The starting design is a nanobody directed at RelE, the toxin of a bacterial addiction module.

Target sequence: MKAWGVQIGQSAARKLRKLDPQITRELLLYVQGVADSGNPRSKGKPLEGDMAGLWRYRVRDWRVIVLIEDHIITITVIDVGHRSEIYRK

Starting design, numbered sequentially rather than by an antibody scheme: QVQLQESGGGLVQPGGSLRLSCAASGSTSDINSMGWYRQAPGKQRELVAAISNFGRTNYADSVKGRFTISRDNAKNTVYLQMNSLKPEDTAVYYCTARGLYRPRDYWGQGTQVTVSS

This is the structural model for those sequences.
Amino acid sequence: MKAWGVQIGQSAARKLRKLDPQITRELLLYVQGVADSGNPRSKGKPLEGDMAGLWRYRVRDWRVIVLIEDHIITITVIDVGHRSEIYRK
Amino acid sequence: QVQLQESGGGLVQPGGSLRLSCAASGSTSDINSMGWYRQAPGKQRELVAAISNFGRTNYADSVKGRFTISRDNAKNTVYLQMNSLKPEDTAVYYCTARGLYRPRDYWGQGTQVTVSS
């Protein structure tokens, strides 16, 4: 089983620091759990269009956007957002 | 947009060493990882080594123990130290980078490494 790593991008890190710490821990534990499973695509779905090549996990009403890099066996969290933020566009 | 420039390729005898360099320019803050692929004539391009922004590395089995990838984040440059070179290492070596914005995959033009007596 490959040992997948989790890395947090700077933009995502800033957003995570602004969240309720329990929510942040829940989101990061979820991603680490997927990494530990050895198959980062076992959950979530691919994104399309301008975001093609990225992957999305859903954790309750939150979504976590990641880049999965098989060649380096790494999941990078690039964005997080609450479902209600869709309407802020 | 990211541009990658390889250097350090050449002709070397079996058992010799070469050090490849790849300098990134342009929107380098977008880069999330860098690496090297190689392609010999008539073969598919294959991963050689890769390194993430936090130093995690991955190597092809055929080069483990002989090749070392390293990165100078301040210079946005990745290096491939190739020791104990074999004729089977003969290929064009391509620097690659993975970014967070589209396009996500960046490639250099390649540098030839030839290992021959």
């Amino acid at each position: 089983m490959k040992a997948w790593g989790v890395q947090i991008g700077q933009s995502a890190a800033r957003k995570l620091r602004k969240l309720d710490p329990q929510i942040t821990r829940e989101l990061l534990l979820y991603v680490q759990g997927v990494a530990d499973s050895g198959n980062p695509r076992s959950k979530g779905k691919p994104l399309e269009g301008d975001m093609a090549g990225l992957w999305r996990y859903r954790v309750r009403d939150w979504r976590v956007i990641v880049l999965i890099e098989d060649h380096i066996i790494t999941i990078t969290v690039i964005d997080v957002g609450h479902r209600s933020e869709i309407y802020r566009k | 947009q990211v541009q990658l420039q390889e250097s350090g390729g050449g002709l070397v005898q079996p058992g010799g060493s070469l050090r490849l360099s790849c300098a990134a320019s342009g929107s380098t803050s977008d880069i999330n990882s860098m690496g090297w692929y190689r392609q010999a004539p008539g073969k598919q391009r294959e991963l050689v080594a890769a390194i993430s922004n936090f130093g995690r590395t991955n190597y092809a089995d055929s080069v483990k123990g002989r090749f070392t990838i390293s990165r100078d984040n301040a210079k946005n440059t990745v290096y491939l130290q190739m020791n104990s070179l074999k004729p089977e290492d003969t290929a064009v070596y391509y620097c690659t980078a993975r970014g967070l914005y589209r396009p996500r995959d960046y490639w250099g033009q390649g540098t030839q490494v030839t290992v021959s007596s």

The binder sits against the target's β-strands and adjoining loops. In CDR1, Asn32 and Ser33 both hydrogen-bond to target Glu69. In CDR2, Phe54 rests against target Gln7, while Arg56 and Asn58 hydrogen-bond to the target's backbone. In CDR3, Leu100 meets target Ile78. Every structure and effect on binding described here comes from computation, not experiment. Each trial mutates the parent sequence, the best design up to that point.

The first trial makes S33N, and the predicted interaction with the target suffers greatly. Ser33 hydrogen-bonds to target Glu69 and His71, whereas the variant cannot be placed with confidence. Asparagine is also polar, so its extra bulk may be the obstacle.

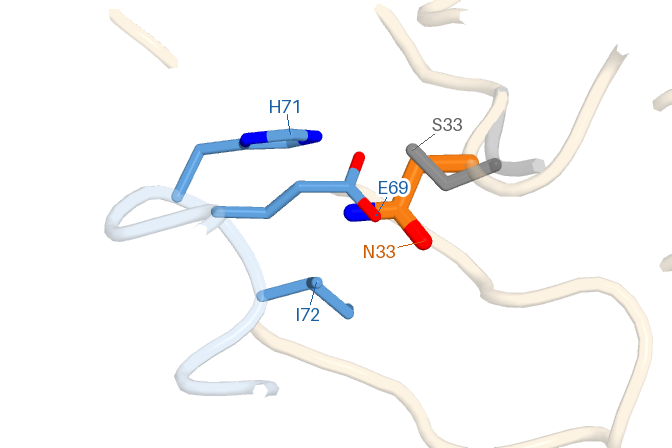
S33N, laid onto the parent's pose near target Glu69, His71 and Ile72, with the old side chain gray, the new one orange and target residues blue. Throughout, dashed lines are the polar contacts of just the one model drawn; the description keeps to bonds found in a majority of the models.

The complex bearing N53T/R104F is likely far looser than the parent's. Asn53 in CDR2 only grazes target Gln7, and Arg104 in CDR3 has no consistent partner, yet the variant has no reliable binding mode. The two effects cannot be separated here.

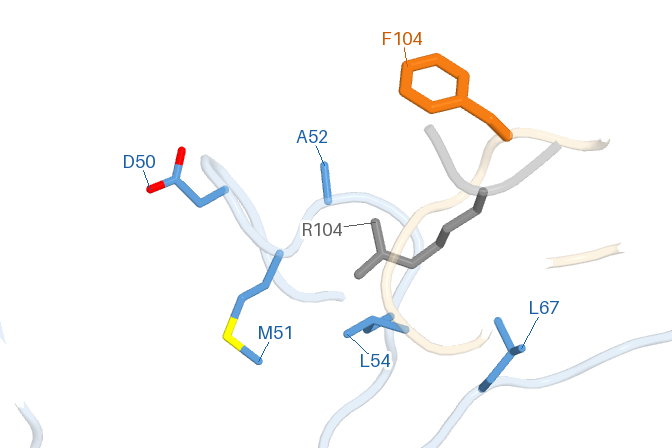
R104F with target Asp50, Met51, Ala52, Leu54 and Leu67.

Once R104Y is in the sequence, predicted affinity is much lower. Again an aromatic ring replaces Arg104 and the pose becomes uncertain. The contacts do not explain this, although arginine's charge or flexibility may matter near the target loop carrying Asp50.

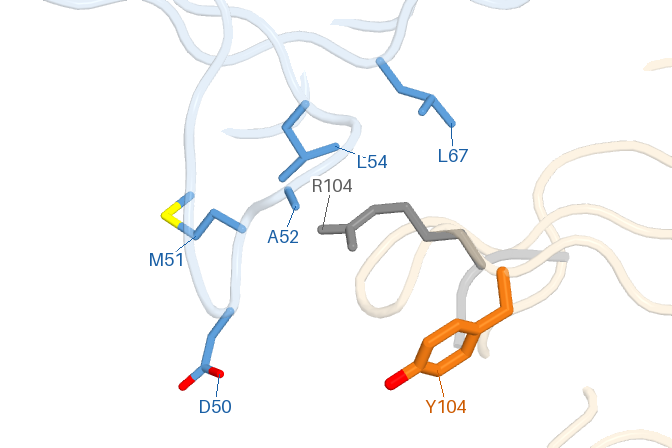
R104Y with target Asp50, Met51, Ala52, Leu54 and Leu67.

With F54W in place, the target is expected to be engaged about as well as by the parent. Tryptophan lies against target Gln7 as phenylalanine does, and binder Leu100 additionally reaches target Thr76. The larger ring seems to fit without benefit, so Phe54 stays.

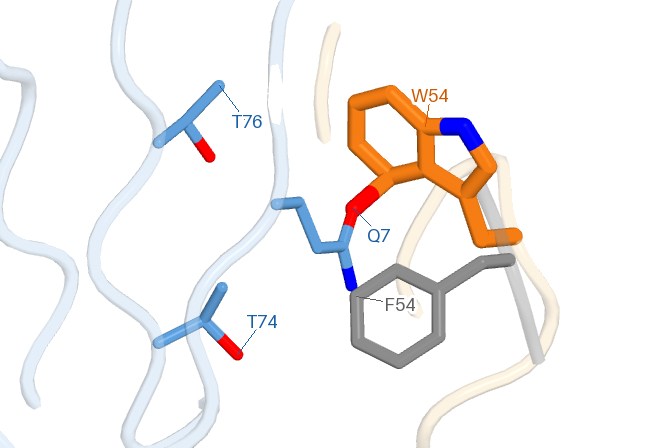
F54W with target Gln7, Thr74 and Thr76.

The modelled interaction between the target and the R56I variant suffers severely. Arg56 hydrogen-bonds to the backbone of target Ala3, Ile72 and Ile73. Isoleucine's side chain cannot donate such bonds, which plausibly explains why no dependable pose emerges.

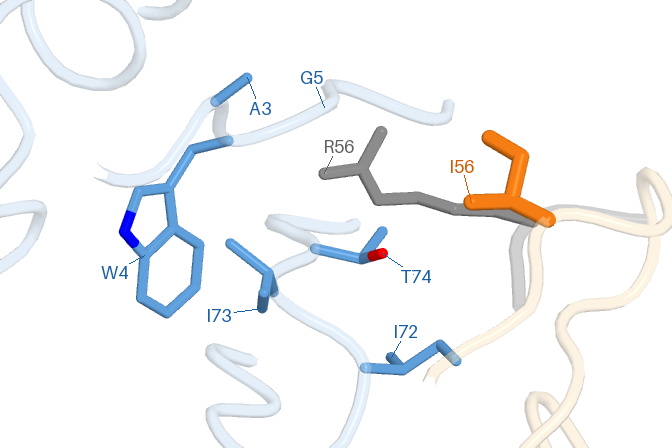
R56I, laid onto the parent's pose near target Ala3, Gly5, Ile72 and Ile73.

With S33Q, the complex is likely much looser than the parent's. Serine's bonds to target Glu69 and His71 give way to an uncertain placement. Both amides tried here fare poorly, suggesting room for only a small polar group.

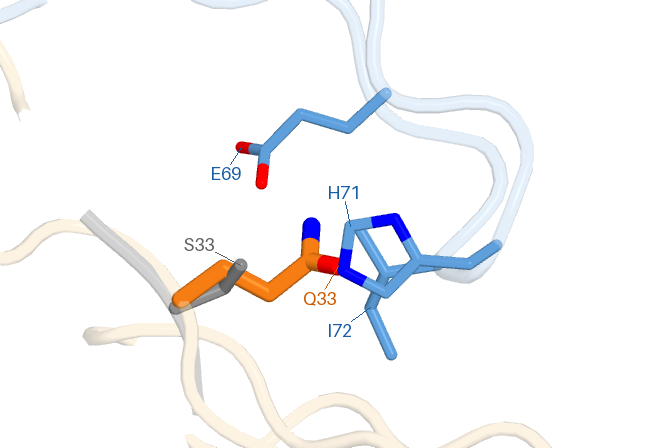
S33Q, laid onto the parent's pose near target Glu69, His71 and Ile72.

After N32Y, computed affinity is far lower. Asn32 hydrogen-bonds to target Gln7, Glu69 and Thr76 and nestles against Leu67. The tyrosine variant finds no convincing pose, probably because a long ring cannot reproduce this compact network.

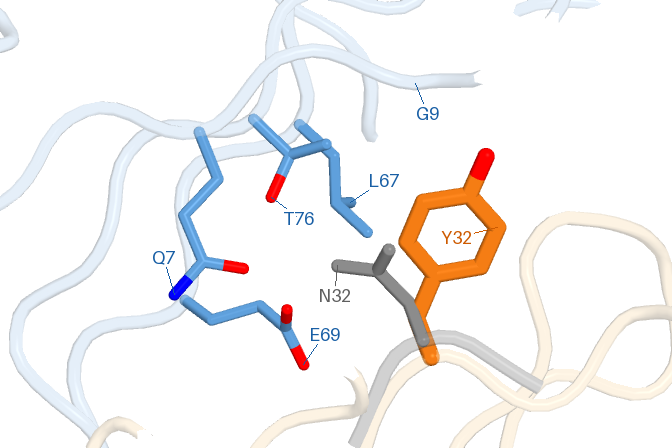
N32Y with target Gln7, Leu67, Glu69 and Thr76.

With L100I, the target is predicted to be engaged better than by the parent. Both residues make hydrophobic contact with target Ile78, so the contacts do not explain the gain, though β-branching may improve the fit. This variant becomes the parent sequence.

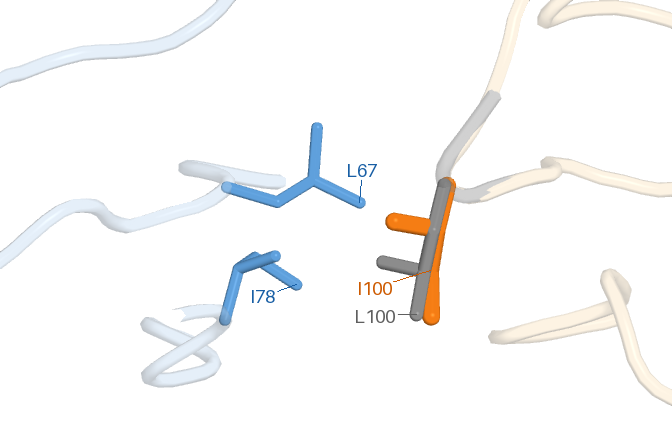
L100I with target Leu67 and Ile78.

The predicted interaction of the R56N variant suffers heavily. In the current parent, Arg56 lies along target Gly5 and Thr74, hydrogen-bonding to Thr74 and the backbone of Ala3 and Ile73. Asparagine bonds to target Gln7 instead, and binder Asn58 loses its packing with His71. Polarity without arginine's reach appears insufficient.

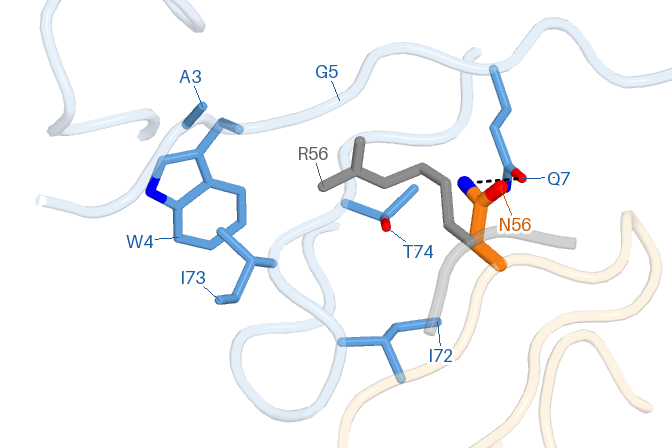
R56N with target Ala3, Gly5, Gln7, Ile73 and Thr74.

The complex bearing S52T is likely no different in strength from the parent's. In CDR2, threonine keeps serine's hydrogen bond to target Gln7 and adds packing with Gln7 and Ile72, while binder Pro103 meets target Gly53. Losses may offset this: binder Arg56, Asn58 and Arg104 give up contacts with target Gly5, His71 and Ala52, respectively. The parent is retained.

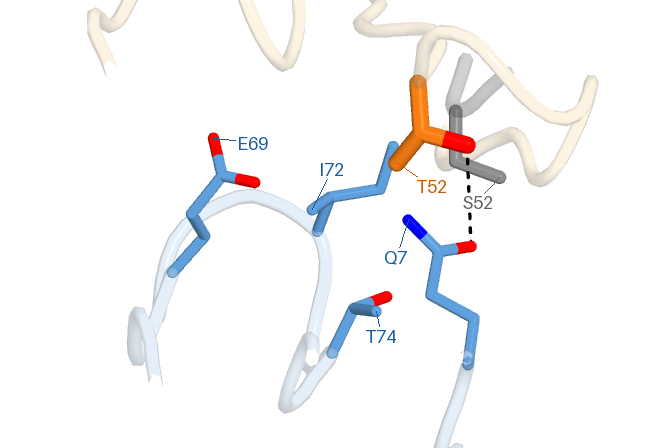
S52T with target Gln7, Glu69, Ile72 and Thr74.

Once P103G is introduced, predicted affinity is higher. Pro103 in CDR3 has no lasting contact and lacks an amide hydrogen, whereas Gly103 forms a backbone-to-backbone hydrogen bond with target Ala52. Binder Arg102 pairs likewise with target Asp50, and Tyr101 settles against Met51 and Leu54. Binder Arg104 releases Ala52 and Leu54, and Asn58 loses its packing with His71. Glycine apparently frees CDR3 to follow the target loop, and it is carried forward.

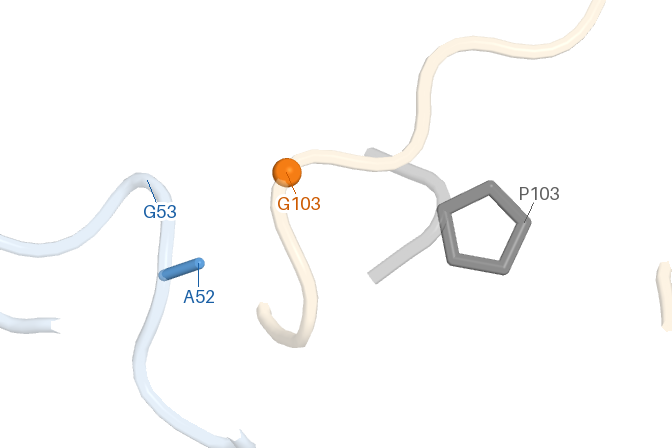
P103G near target Ala52 and Gly53, with the old binder laid onto the new pose.

With F54G/I100A in place, the modelled target is engaged far worse than by the parent. Gly54 trades ring packing with target Gln7 for a backbone hydrogen bond, and Ala100 only brushes target Leu54, Leu67 and Ile78. Binder Tyr101 leaves Met51 and Leu54, and Arg102 holds the Asp50 backbone by a different bond. This trial alone cannot apportion the loss.

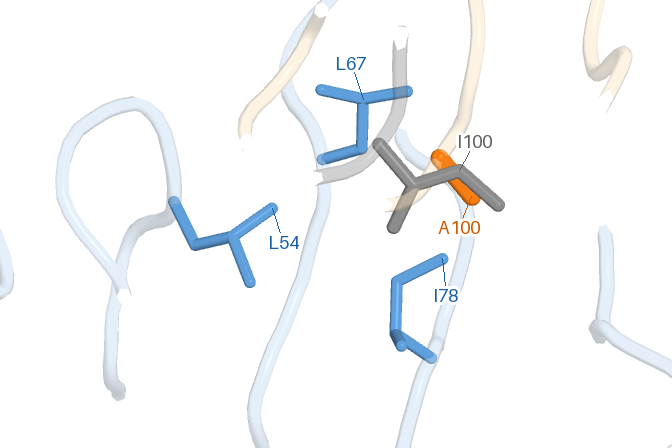
I100A, from the double mutant, with target Leu54, Leu67 and Ile78.

With I100A alone, the computed interaction also suffers greatly. Alanine scarcely reaches target Ile78, and binder Tyr101 and Arg102 again lose their parental contacts with the target loop. Ile100 therefore seems to brace CDR3. Its truncation suffices for a large loss, leaving the effect of F54G unresolved.

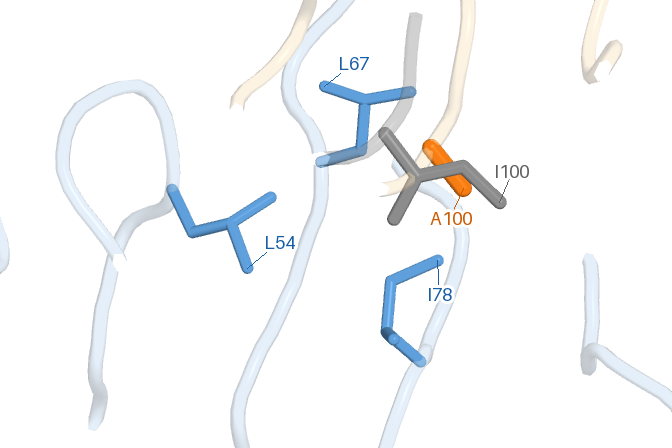
I100A with target Leu54, Leu67 and Ile78.

The complex bearing S52T/T57N is likely tighter than the parent's. Thr52 again keeps the bond to target Gln7 and adds packing with Gln7 and Ile72. Asn57 skims target Ile72, where Thr57 has no regular contact. Binder Phe54 gains target Gly9, while Ser33 loses its bond to His71. S52T alone was neutral in an earlier parent and T57N is untested alone, so neither can claim the gain. Both enter the parent sequence.

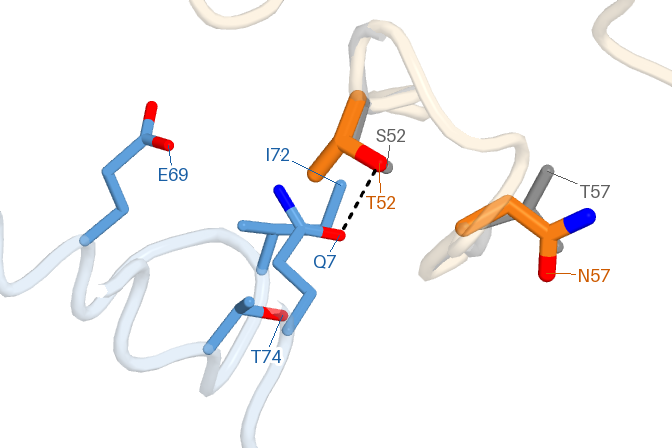
S52T/T57N with target Gln7, Glu69, Ile72 and Thr74.

With N32L in the sequence, expected affinity is much lower. Leucine resembles asparagine in size but cannot make its hydrogen bonds to target Glu69 and Thr76, and the pose becomes unreliable. Filling the space beside target Leu67 is apparently not enough.

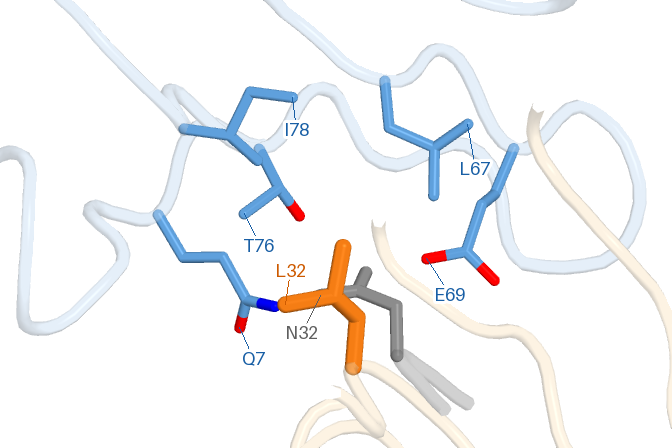
N32L with target Gln7, Leu67, Glu69 and Thr76.

Under N32S/Y101G, the target is predicted to be engaged far worse than by the parent. The pair shortens the side chain that bonds to target Glu69 and Thr76 and removes the ring covering Met51 and Leu54. No trustworthy pose remains, and either mutation could be responsible.

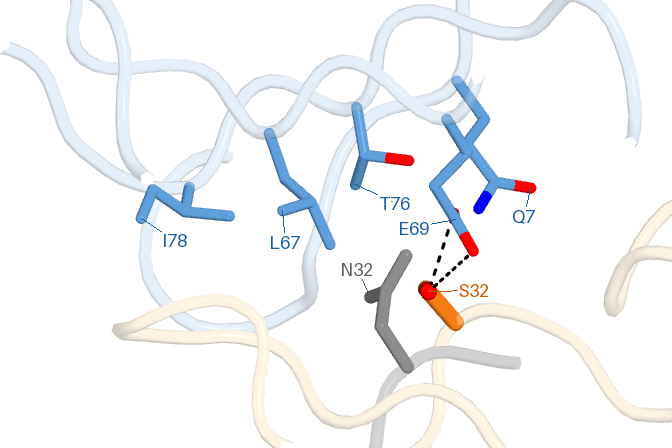
N32S with target Gln7, Leu67, Glu69 and Thr76.

The modelled interaction between the target and the G99S variant suffers. Glycine and serine both make only glancing contact with target Leu67, but neighbouring binder residues lose their hold: Arg98 on Leu67, Tyr101 on Leu54, and Arg102 on the Asp50 backbone. Glycine may permit a CDR3 conformation that serine disfavors.

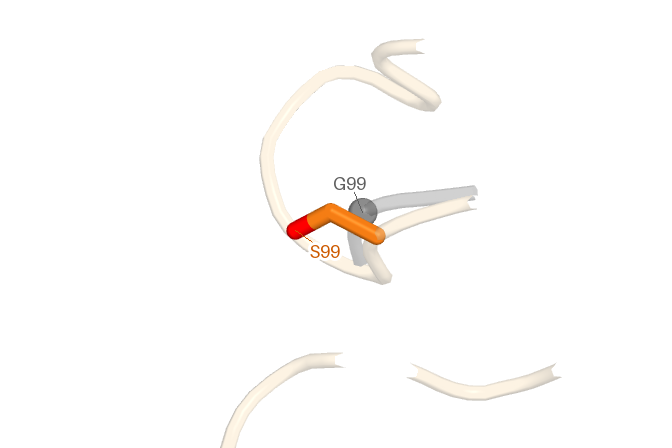
G99S, with no target residue close enough to be drawn.

The complex bearing F54H/Y59K is likely about as tight as the parent's. His54 still lies against target Gln7, exchanging phenylalanine's contact with Gly9 for a hydrogen bond to the Ile8 backbone. Lys59 in CDR2 grazes target Lys2, where Tyr59 has no stable partner, and binder Arg56 loses its bond to Ala3. These changes may cancel, and the parent stands.

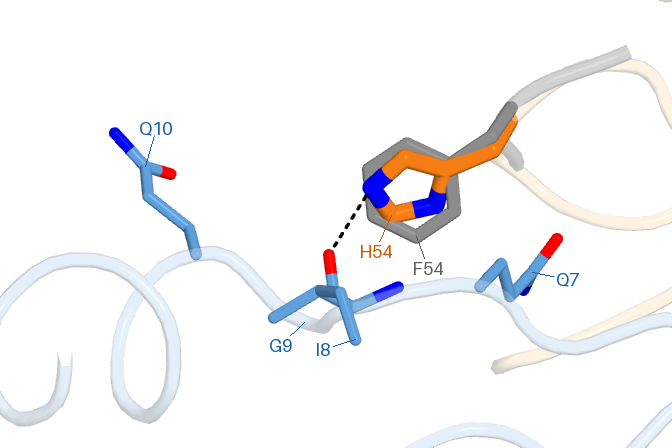
F54H with target Gln7, Ile8, Gly9 and Gln10.

The best design overall carries S52T/T57N/L100I/P103G. It is predicted to bind far better than the starting design, through a confidently modelled interface.

Final design: QVQLQESGGGLVQPGGSLRLSCAASGSTSDINSMGWYRQAPGKQRELVAAITNFGRNNYADSVKGRFTISRDNAKNTVYLQMNSLKPEDTAVYYCTARGIYRGRDYWGQGTQVTVSS

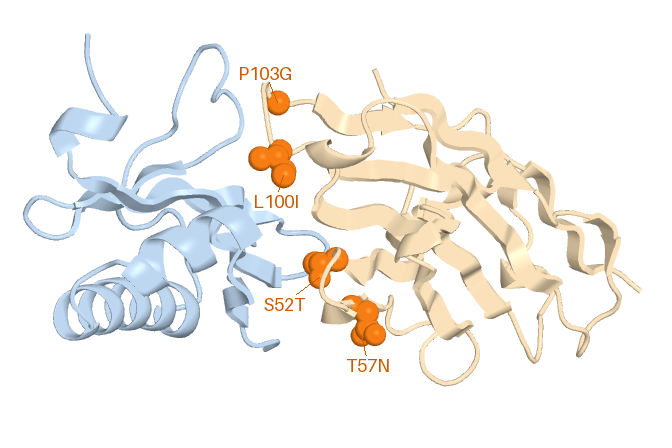
The whole final complex, with the target pale blue, the binder pale orange and side chains that differ from the start as orange spheres.

For this target, the predictions favor precisely sized polar groups against the strands: binder Asn32 for target Glu69 and Thr76, a small Ser33 for Glu69, and the long Arg56 for Thr74 and the nearby backbone. Binder Thr52 and Asn57 are favored as a pair beside target Ile72, where Asn58 also packs while bonding to the His71 backbone. Binder position 54 accommodates different aromatic rings against target Gln7.

In CDR3, they favor a substantial branched hydrophobe, Ile100, against target Ile78, with glycines at 99 and 103. This arrangement appears to let binder Tyr101 cover target Met51 and Leu54, while Arg102 and Gly103 pair with the target loop's backbone and Arg102 forms a salt bridge with Asp50.

The predictions argue against enlarging binder Ser33, making position 32 hydrophobic or aromatic, shortening Arg56 or Ile100, and adding a side chain at 99. Aromatic residues at 104 are also disfavored, at least in the starting CDR3. Framework Lys64 remains close to the like-charged target Lys2, a possible repulsion that no trial tests.